The target is the abasic site processing protein from Clostridia, and the binder is a 69-residue minibinder. Every structure, contact and outcome below is computed: the changes in binding are predictions, and none has been measured.

Target sequence: MCGSFLLMALYSDLFKYYSIDGDATGAHEPGDFFPNKRAPIIIDAGKRTLQYAKWGFLHSHKGKLIINARAESVMSKPMFKDSFLYRRCVIPANFFYEWKQEEGRKVKHKIGLRNEQLISLGGIYKMTLDENSRKQATFVIITTEANEQLKTIHHRMPLIIRNDQLELWLNNRTPQRQIMNILANDAYEDSFFSEEITDSKRDSKDDKDDKLGQMSLF
Starting binder: MIVYDRSEEEIQEEYPGAEIIYLDDDDDDDEDDLKDLAIQIAEAAKNNGYDVKGVYKDGDDFFVVLLKQ

The two are predicted to dock like this:
């Protein structure tokens, strides 16, 4: 299950990388994103735009969130079907996170692509109303079985859209068969790197460009 | 990090202004998947400077309680 991702790219970087058409005003702080927070997504509802959308679909009147959609059932679940057919998006990330089970503990891994600056996570979105009756977009991330490289970390992975698939994925008129092919064939192989994360990584901004760590005064 | 049987109303009284991220399944009834997801969210929130009050269980559901520091 994908429950968080890192985005360091700024609004202006995303505008260029995705060839955004038109003015979308907004900003985000670089850092980790998690459910119920707004994140930048890329959609194409006639033209390619960047929107700020909240992560999670409301499943009930109690405000409960669904944050992922399994690719194996996305067409069979009423909550996902129309969004999958007509409202696909990508969620830009530099890295995503997974937790690996190791001998009674969970170990956090940061996962990225070796040869790409950004990962386009595959998702679906819908328009809803917020608590003030104003329109907002919400999204979920599609997940698949992990490929051979990533299954050593976790049995699921987010759907990743290749750059040469962006137009087909985003276009709301793409025929269903072509969209389903993207679900089946789109995991990168041997293109990922992973890095184990420890608690000391959250203090890395206190490190100065010192020579060796022993010369640093912490 | 787990997990006290507490109602959402009790939490809102104890931590006024807290954000509650209440998770639901997508027709999969695997309690361990929801628990792992709640722990992931709590960890991400902590790394973003939120004061995470805990991960809570309410029946088969999980929710995360956090305050902005």
């Amino acid at each position: 299950m994908c429950g968080s991702f890192l985005l360091m790219a700024l609004y202006s970087d995303l505008f260029k990388y995705y060839s955004i058409d038109g003015d979308a005003t907004g900003a985000h702080e670089p850092g980790d994103f998690f459910p119920n927070k707004r994140a930048p997504i890329i959609i194409d509802a006639g033209k390619r735009t960047l929107q700020y959308a909240k992560w999670g679909f409301l499943h009930s009147h109690k405000g409960k969130l669904i944050i992922n959609a399994r690719a194996e059932s996305v067409m069979s679940k009423p909550m996902f079907k129309d969004s999958f057919l007509y409202r696909r998006c990508v969620i830009p990330a530099n890295f995503f996170y997974e937790w690996k089970q190791e001998e009674g503990r969970k170990v956090k891994h940061k996962i990225g692509l070796r040869n790409e600056q950004l990962i386009s996570l595959g998702g679906i979105y819908k328009m809803t109303l917020d608590e003030n009756s104003r329109k907002q977009a919400t999204f979920v991330i599609i997940t698949t079985e992990a490929n051979e490289q990533l299954k050593t970390i976790h049995h699921r992975m987010p759907l990743i859209i290749r750059n040469d698939q962006l137009e087909l994925w985003l276009n709301n008129r793409t025929p269903q068969r072509q969209i389903m092919n993207i679900l089946a064939n789109d995991a990168y192989e041997d293109s990922f790197f992973s890095e184990e994360i420890t608690d000391s990584k959250r203090d890395s901004k206190d490190d100065k460009d010192d020579k060796l760590g022993q010369m640093s005064l912490f | 990090m787990i997990v006290y049987d507490r109602s959402e109303e009790e939490i809102q009284e104890e931590y006024p202004g807290a954000e509650i991220i209440y998770l639901d399944d997508d027709d999969d009834d695997d309690e361990d998947d929801l628990k792992d997801l709640a722990i992931q969210i709590a960890e991400a929130a902590k790394n973003n400077g939120y004061d995470v009050k805990g991960v809570y269980k309410d029946g088969d559901d999980f929710f995360v309680v956090l305050l902005k520091q």

### p.Gln40Leu/p.Asp61Asn

Gln40, on the binder's second helix, hydrogen-bonds to the backbone of the target's Gly3 and packs against its Trp99. Asp61, on the fourth strand, forms a salt bridge with the target's Lys64. This variant is predicted to stabilize the complex, and both replacements join the baseline. Leu40 now lies against the target's Tyr97, Trp99 and Lys108, while Asn61 makes only slight contact with Lys64. The binder also shifts, and its Asp32 gains a salt bridge with the target's Lys106. A likely reason is that a greasy side chain suits the aromatic surface at position 40, though the pair was not separated.

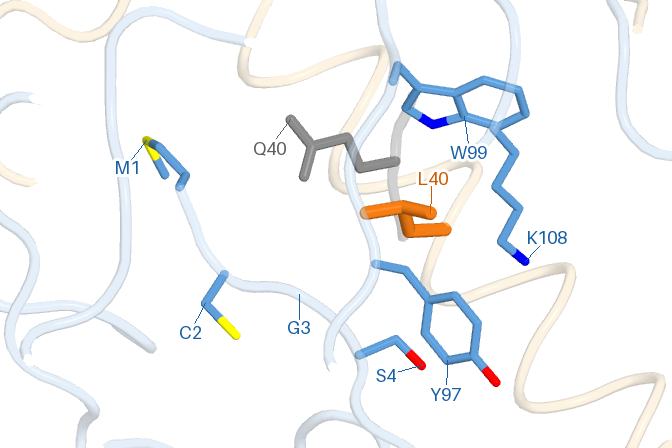
Close-up of p.Gln40Leu, with the old side chain in gray, the new one in orange and the target's Met1, Cys2, Gly3, Ser4, Tyr97, Trp99 and Lys108 in blue. These views use one predicted model apiece and draw its polar contacts as dashes; a bond that most other predictions lack is treated as absent in the text.

### p.Ile41Gly/p.Ala44Leu/p.Asn48Leu

These three positions line one face of the second helix. Ile41 packs on the target's Phe34 and Pro35, and Ala44 on Phe34. Asn48 also touches Phe34 and hydrogen-bonds to the backbone of the target's Asp32. The variant is predicted to destabilize the complex severely, and the baseline stands. The model no longer settles on a reliable placement for the binder, so there are no new contacts to interpret. Glycine removes a greasy side chain and Leu48 cannot replace asparagine's hydrogen bond, which may both contribute.

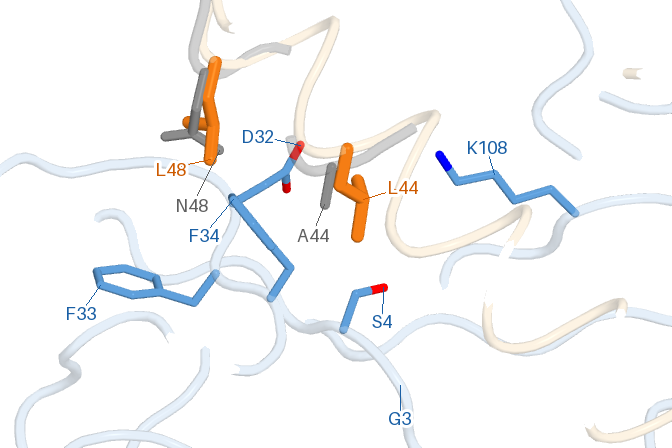
Close-up of p.Ala44Leu and p.Asn48Leu, with the target's Gly3, Ser4, Asp32, Phe33, Phe34 and Lys108.

### p.Asp36Gln/p.Ala45Tyr

Asp36, on the second helix, forms salt bridges with the target's Lys106 and Arg202, packs on Trp99 and hydrogen-bonds to it through its own backbone. Ala45, further along the helix, rests on the target's Phe34. With both replaced, the variant underperforms the baseline in silico by a wide margin and is dropped. Gln36 keeps only its packing on Lys106. Tyr45 stays on Phe34 and gains a hydrogen bond to the backbone of Pro35, but the binder shifts and its Glu19 loses a salt bridge with the target's Lys37. Losing the negative charge at 36 probably hurts beside two basic residues, although Tyr45 may share the blame.

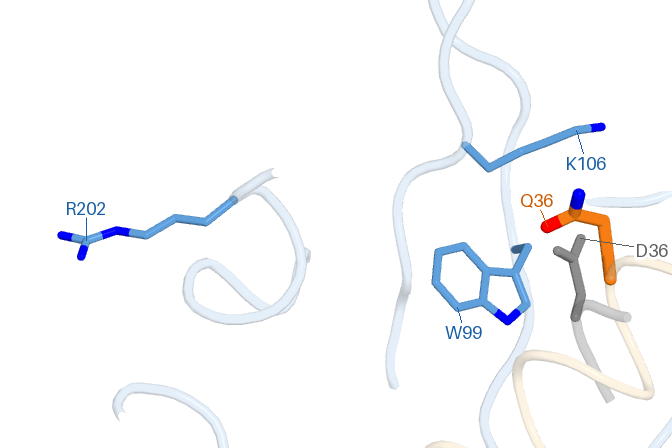
Close-up of p.Asp36Gln, with the target's Trp99, Lys106 and Arg202.

### p.Tyr4Gln/p.Tyr22Ile/p.Asn48Asp

Tyr4, on the first strand, packs on the target's Gln214 and Met215. Tyr22, on the second strand, packs on Lys64 and pairs backbone to backbone with Leu65. Asn48 has the helix contacts described above. Together, the replacements are predicted to diminish binding, so the baseline is unchanged. Gln4 loses its lasting contacts, while Ile22 keeps its backbone pairing and adds contact with the target's Gly63. Asp48 gains a salt bridge with Lys37 just as the binder's Glu19 loses its own. That exchange may bring little net benefit, but the three effects cannot be separated.

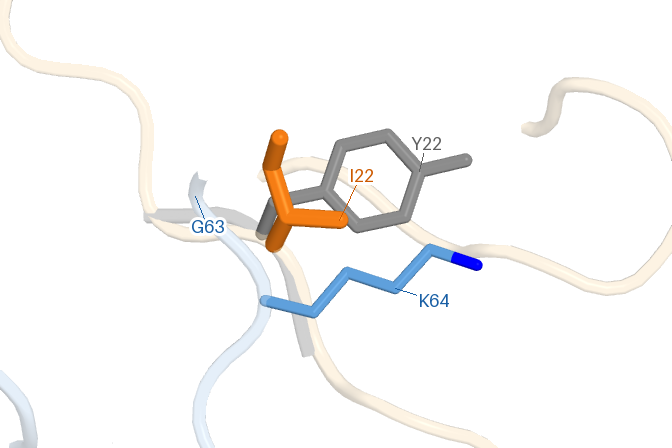
Close-up of p.Tyr22Ile, with the target's Gly63 and Lys64.

### p.Asp27Ser/p.Leu66Ile

Asp27 sits in the acidic loop before the second helix, where it packs on the target's Lys77 and forms a salt bridge with it. Leu66, on the fourth strand, has no lasting contact with the target. The variant underperforms in silico, and neither replacement is kept. Ser27 only grazes the target's Arg70 and Lys77, and Ile66 just reaches Phe34. The likelier cause is the lost charge at 27, since serine cannot form a salt bridge with lysine.

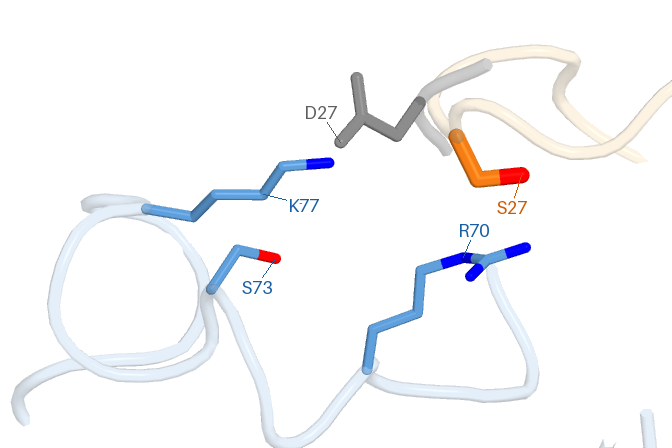
Close-up of p.Asp27Ser, with the target's Arg70, Ser73 and Lys77.

### p.Ile2Asp/p.Tyr15Phe/p.Asp24Glu

Ile2, near the binder's start, lightly brushes the target's Asp207 and Leu217. Tyr15, in a loop, has no steady target contact. Asp24, in the acidic loop, hydrogen-bonds to the target's His59, packs on His59, Lys64 and Ile66, and pairs through its backbone with Leu65. This combination is predicted to destabilize the complex, leaving the baseline in place. Glu24 retains everything except the packing on Ile66, and Asp2 loses its faint contacts. Elsewhere, the binder's Asp32 loses its salt bridge with Lys106. One possible factor is Asp2, which brings a negative charge to a spot near the target's own Asp207.

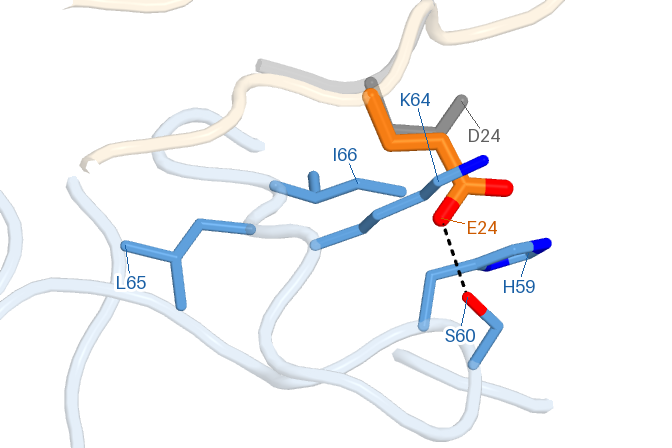
Close-up of p.Asp24Glu, with the target's His59, Ser60, Lys64, Leu65 and Ile66.

### p.Leu37Ala

Leu37, on the second helix, packs on the target's Met1, Gly3 and Ile67. Shortening it to alanine is predicted to boost binding, and Ala37 enters the baseline. The new side chain touches only Met1. In exchange, the binder's Ile2 packs on Asp210, Leu23 on Ile67 and Leu40 on Gly3. The smaller residue may leave room for its neighbors to settle closer, which would explain a gain despite fewer contacts of its own.

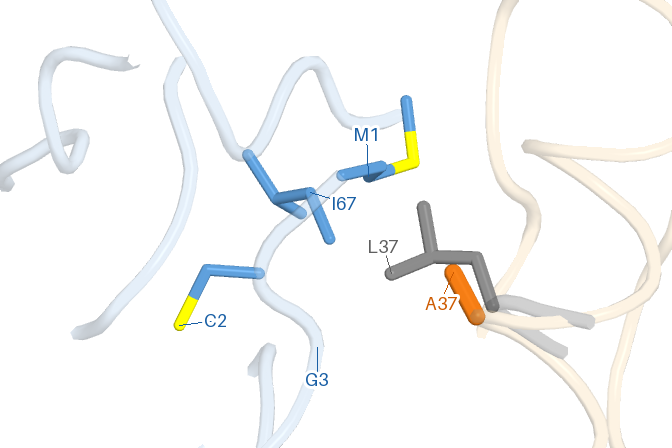
Close-up of p.Leu37Ala, with the target's Met1, Cys2, Gly3 and Ile67.

### p.Ile39Leu

Ile39, also on the second helix, packs on the target's Trp99 and Arg202. Replacing it with leucine is predicted to leave binding essentially unchanged, so the baseline keeps isoleucine. Leu39 still packs on Trp99 but no longer on Arg202. The two side chains are similar in size and equally greasy, which fits the flat result.

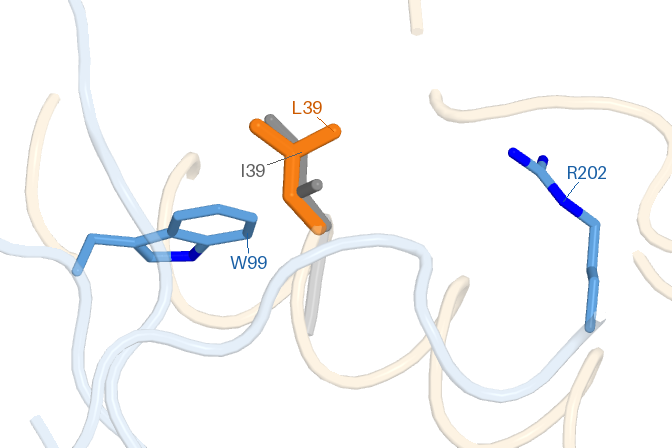
Close-up of p.Ile39Leu, with the target's Trp99 and Arg202.

### p.Leu34Ile/p.Asp36Val/p.Asn47Asp

All three residues are on the second helix. Leu34 packs on the target's Met1, Asp36 holds Lys106 and Arg202 through salt bridges, and Asn47 hydrogen-bonds to Asp32. The variant is predicted to diminish binding drastically, and the baseline survives intact. Ile34 hardly reaches Met1, Val36 still packs on Trp99 and Lys106 but has no salt bridge, and Asp47 faces the target's Asp32 with the same charge. The charge changes at 36 and 47 both look unfavorable, though their shares are unknown.

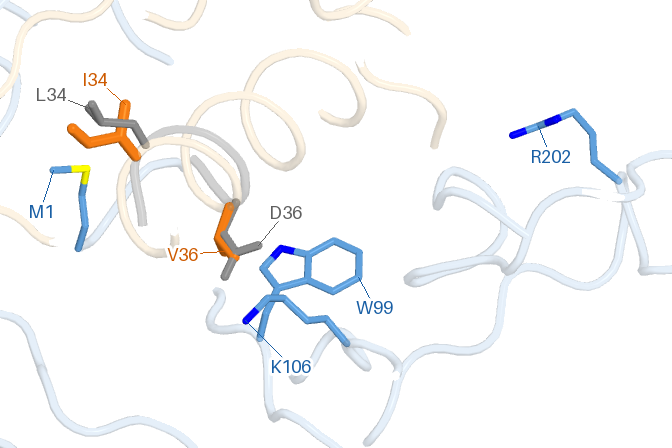
Close-up of p.Asp36Val and p.Leu34Ile, with the target's Met1, Trp99, Lys106 and Arg202.

### p.Asp24Leu

Asp24 returns, this time alone, with its hydrogen bond to the target's His59 and its packing on His59, Lys64 and Ile66. With leucine here, the complex is predicted to be about as stable as before, and the baseline retains aspartate. Leu24 gives up the hydrogen bond but keeps the packing and the backbone pairing with Leu65. The retained packing may offset the lost polar contact.

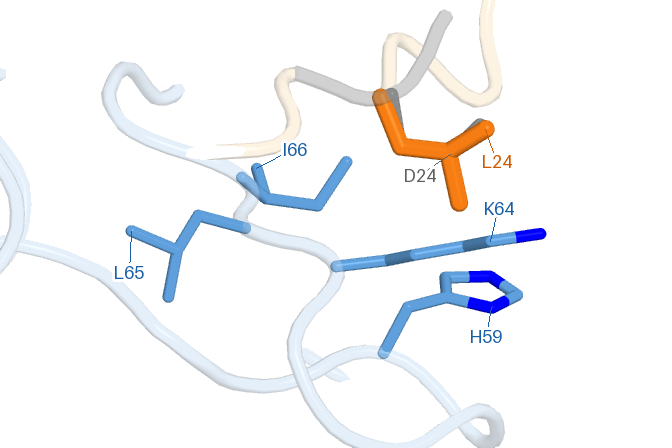
Close-up of p.Asp24Leu, with the target's His59, Lys64, Leu65 and Ile66.

### p.Asp26Glu/p.Asp29Asn/p.Asp36Met

In the acidic loop, Asp26 bonds to the target's Lys77 through both a salt bridge and its backbone, while Asp29 packs on Met1 and forms a salt bridge with Arg70. Asp36 has the helix contacts already described. The variant underperforms the baseline in silico and is set aside. Glu26 packs on Ile66, Lys77 and Phe80 but loses the salt bridge. Asn29 keeps a hydrogen bond to Arg70, and Met36 keeps only packing on Trp99 and Lys106. Fewer charge pairs with a basic surface is the plausible common thread.

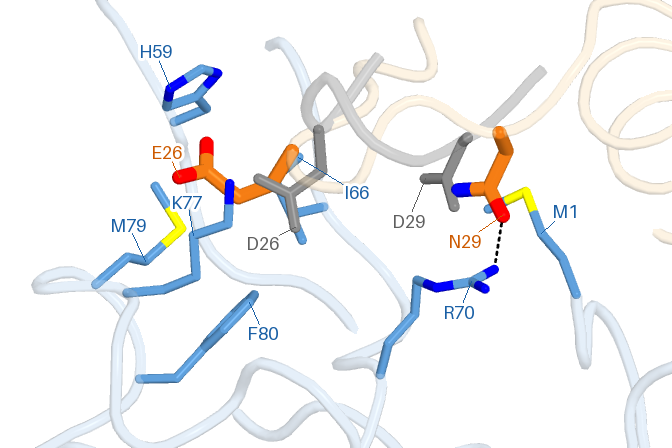
Close-up of p.Asp26Glu and p.Asp29Asn, with the target's Met1, His59, Ile66, Arg70, Lys77, Met79 and Phe80.

### p.Asp24Leu/p.Asp25Lys/p.Ile41Thr

Asp24 has the contacts seen above, its loop neighbor Asp25 only grazes the target's Ile66, and Ile41 packs on Phe34 and Pro35 from the second helix. This trio outperforms the baseline in silico, and all three replacements are carried forward. Leu24 again keeps its packing, Lys25 has no steady target contact, and Thr41 still covers Phe34 and Pro35. Nearby, the binder's Asp28 gains a salt bridge with Arg70 as Asp29 loses one. Because p.Asp24Leu alone changed little, the gain probably involves the other two, but the contacts don't show how.

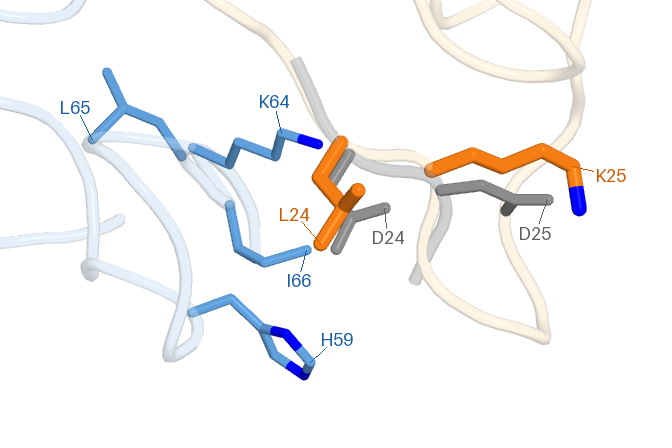
Close-up of p.Asp24Leu and p.Asp25Lys, with the target's His59, Lys64, Leu65 and Ile66.

### p.Glu43Asp/p.Asn47Ser

Glu43, on the second helix, packs on the target's Trp99 and forms a salt bridge with Lys108. Asn47 hydrogen-bonds to Asp32. Predicted binding barely moves with both replaced, and the baseline remains. Asp43 loses the packing but keeps the salt bridge, and Ser47 keeps the hydrogen bond. Preserving charge at one site and polarity at the other probably explains the tolerance.

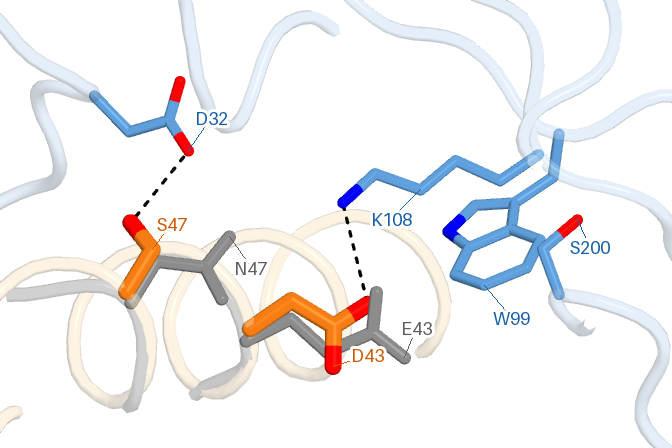
Close-up of p.Glu43Asp and p.Asn47Ser, with the target's Asp32, Trp99, Lys108 and Ser200.

### p.Tyr22Val/p.Asp32Glu/p.Asn47Ser

Tyr22 packs on the target's Lys64 and pairs with Leu65 through its backbone. Asp32, on the second helix, forms a salt bridge with Lys106, and Asn47 hydrogen-bonds to the target's Asp32. The variant is predicted to match the baseline, which is not updated. Val22, Glu32 and Ser47 each keep their predecessor's contacts, consistent with the even result.

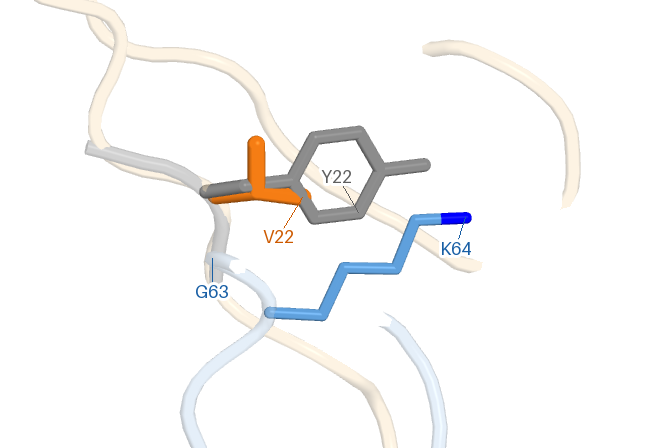
Close-up of p.Tyr22Val, with the target's Gly63 and Lys64.

### p.Glu8Gln/p.Ile39Leu

Glu8, on the first helix, barely meets the target's Lys64, while Ile39 packs on Trp99 and Arg202. Replacing both is predicted to have no real effect on stability, and neither is adopted. Gln8 has no steady contact, and Leu39 keeps Trp99 but not Arg202. The binder's Asp36 also loses its salt bridge with Arg202, yet its Lys35 no longer sits close to that like-charged residue, so the two changes may offset.

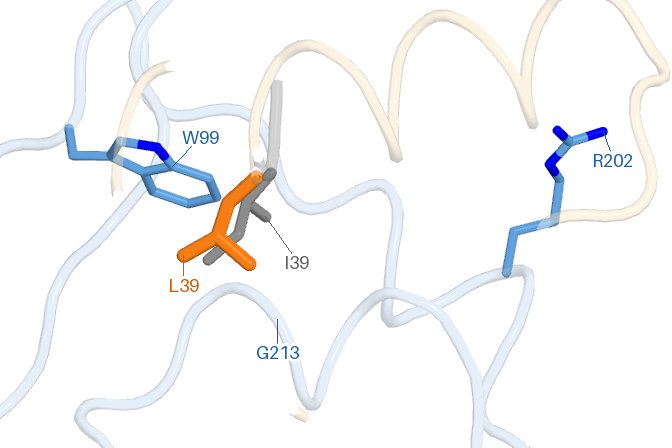
Close-up of p.Ile39Leu, with the target's Trp99, Arg202 and Gly213.

### p.Glu43Asp

Here the shorter acid is tried alone at position 43, where glutamate packs on the target's Trp99 and pairs with Lys108. The variant is predicted to perform on par with the baseline, so Glu43 stays. Asp43 keeps the salt bridge without the packing, which suggests that the negative charge matters more here than the extra length.

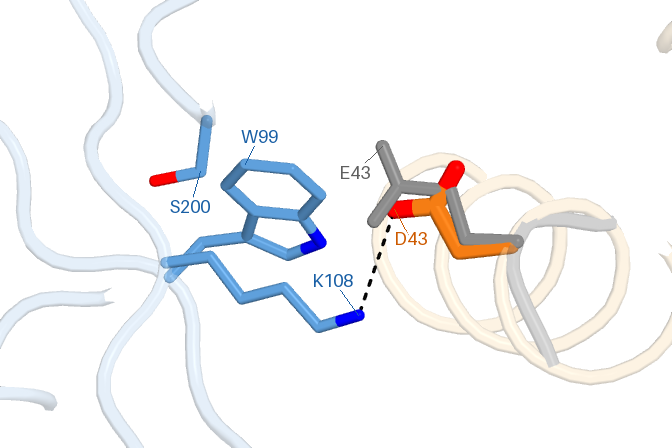
Close-up of p.Glu43Asp, with the target's Trp99, Lys108 and Ser200.

### The best design and what this target wants

The overall best is the baseline carrying p.Asp24Leu, p.Asp25Lys, p.Leu37Ala, p.Gln40Leu, p.Ile41Thr and p.Asp61Asn. It is predicted to bind far better than the starting design.

Final binder: MIVYDRSEEEIQEEYPGAEIIYLLKDDDDDEDDLKDAAILTAEAAKNNGYDVKGVYKDGDNFFVVLLKQ

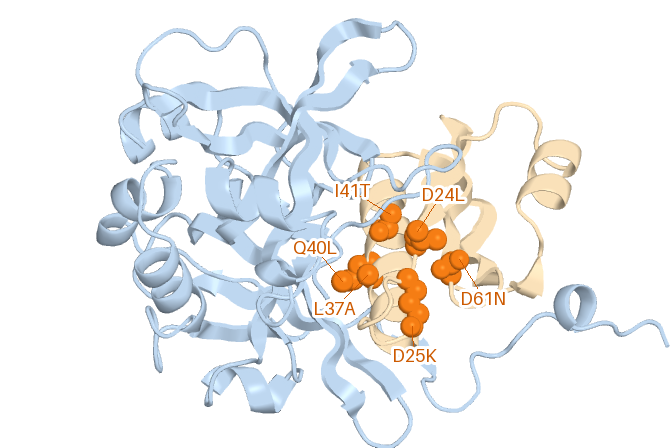
The whole final complex, with the target in pale blue, the binder in pale orange and the side chains that differ from the start as orange spheres.

The predictions favor a second helix that matches a mixed greasy and basic surface. Position 40 appears to suit leucine against the target's Tyr97 and Trp99, and position 39 accepts isoleucine or leucine. Position 37 favors small alanine. Near the target's Phe34 and Pro35, threonine works at 41, while glycine there, leucine at 44 and tyrosine at 45 appear only in variants that fare far worse.

Acidic residues should face the target's basic ones: 36 toward Lys106 and Arg202, 43 toward Lys108, and 26 and 27 toward Lys77. Every neutral replacement at 36 came in a losing combination, so aspartate is the safer choice, though its share of those losses is unproven. Position 24 tolerates leucine as well as aspartate.

Near the target's Asp32, position 47 should stay polar and uncharged, as asparagine or serine. Asparagine is the cautious choice at 48, since leucine and aspartate appear only in losing groups. Above all, the predictions advise against giving up acidic partners to the target's lysines and arginines, or placing new negative charge beside its aspartates.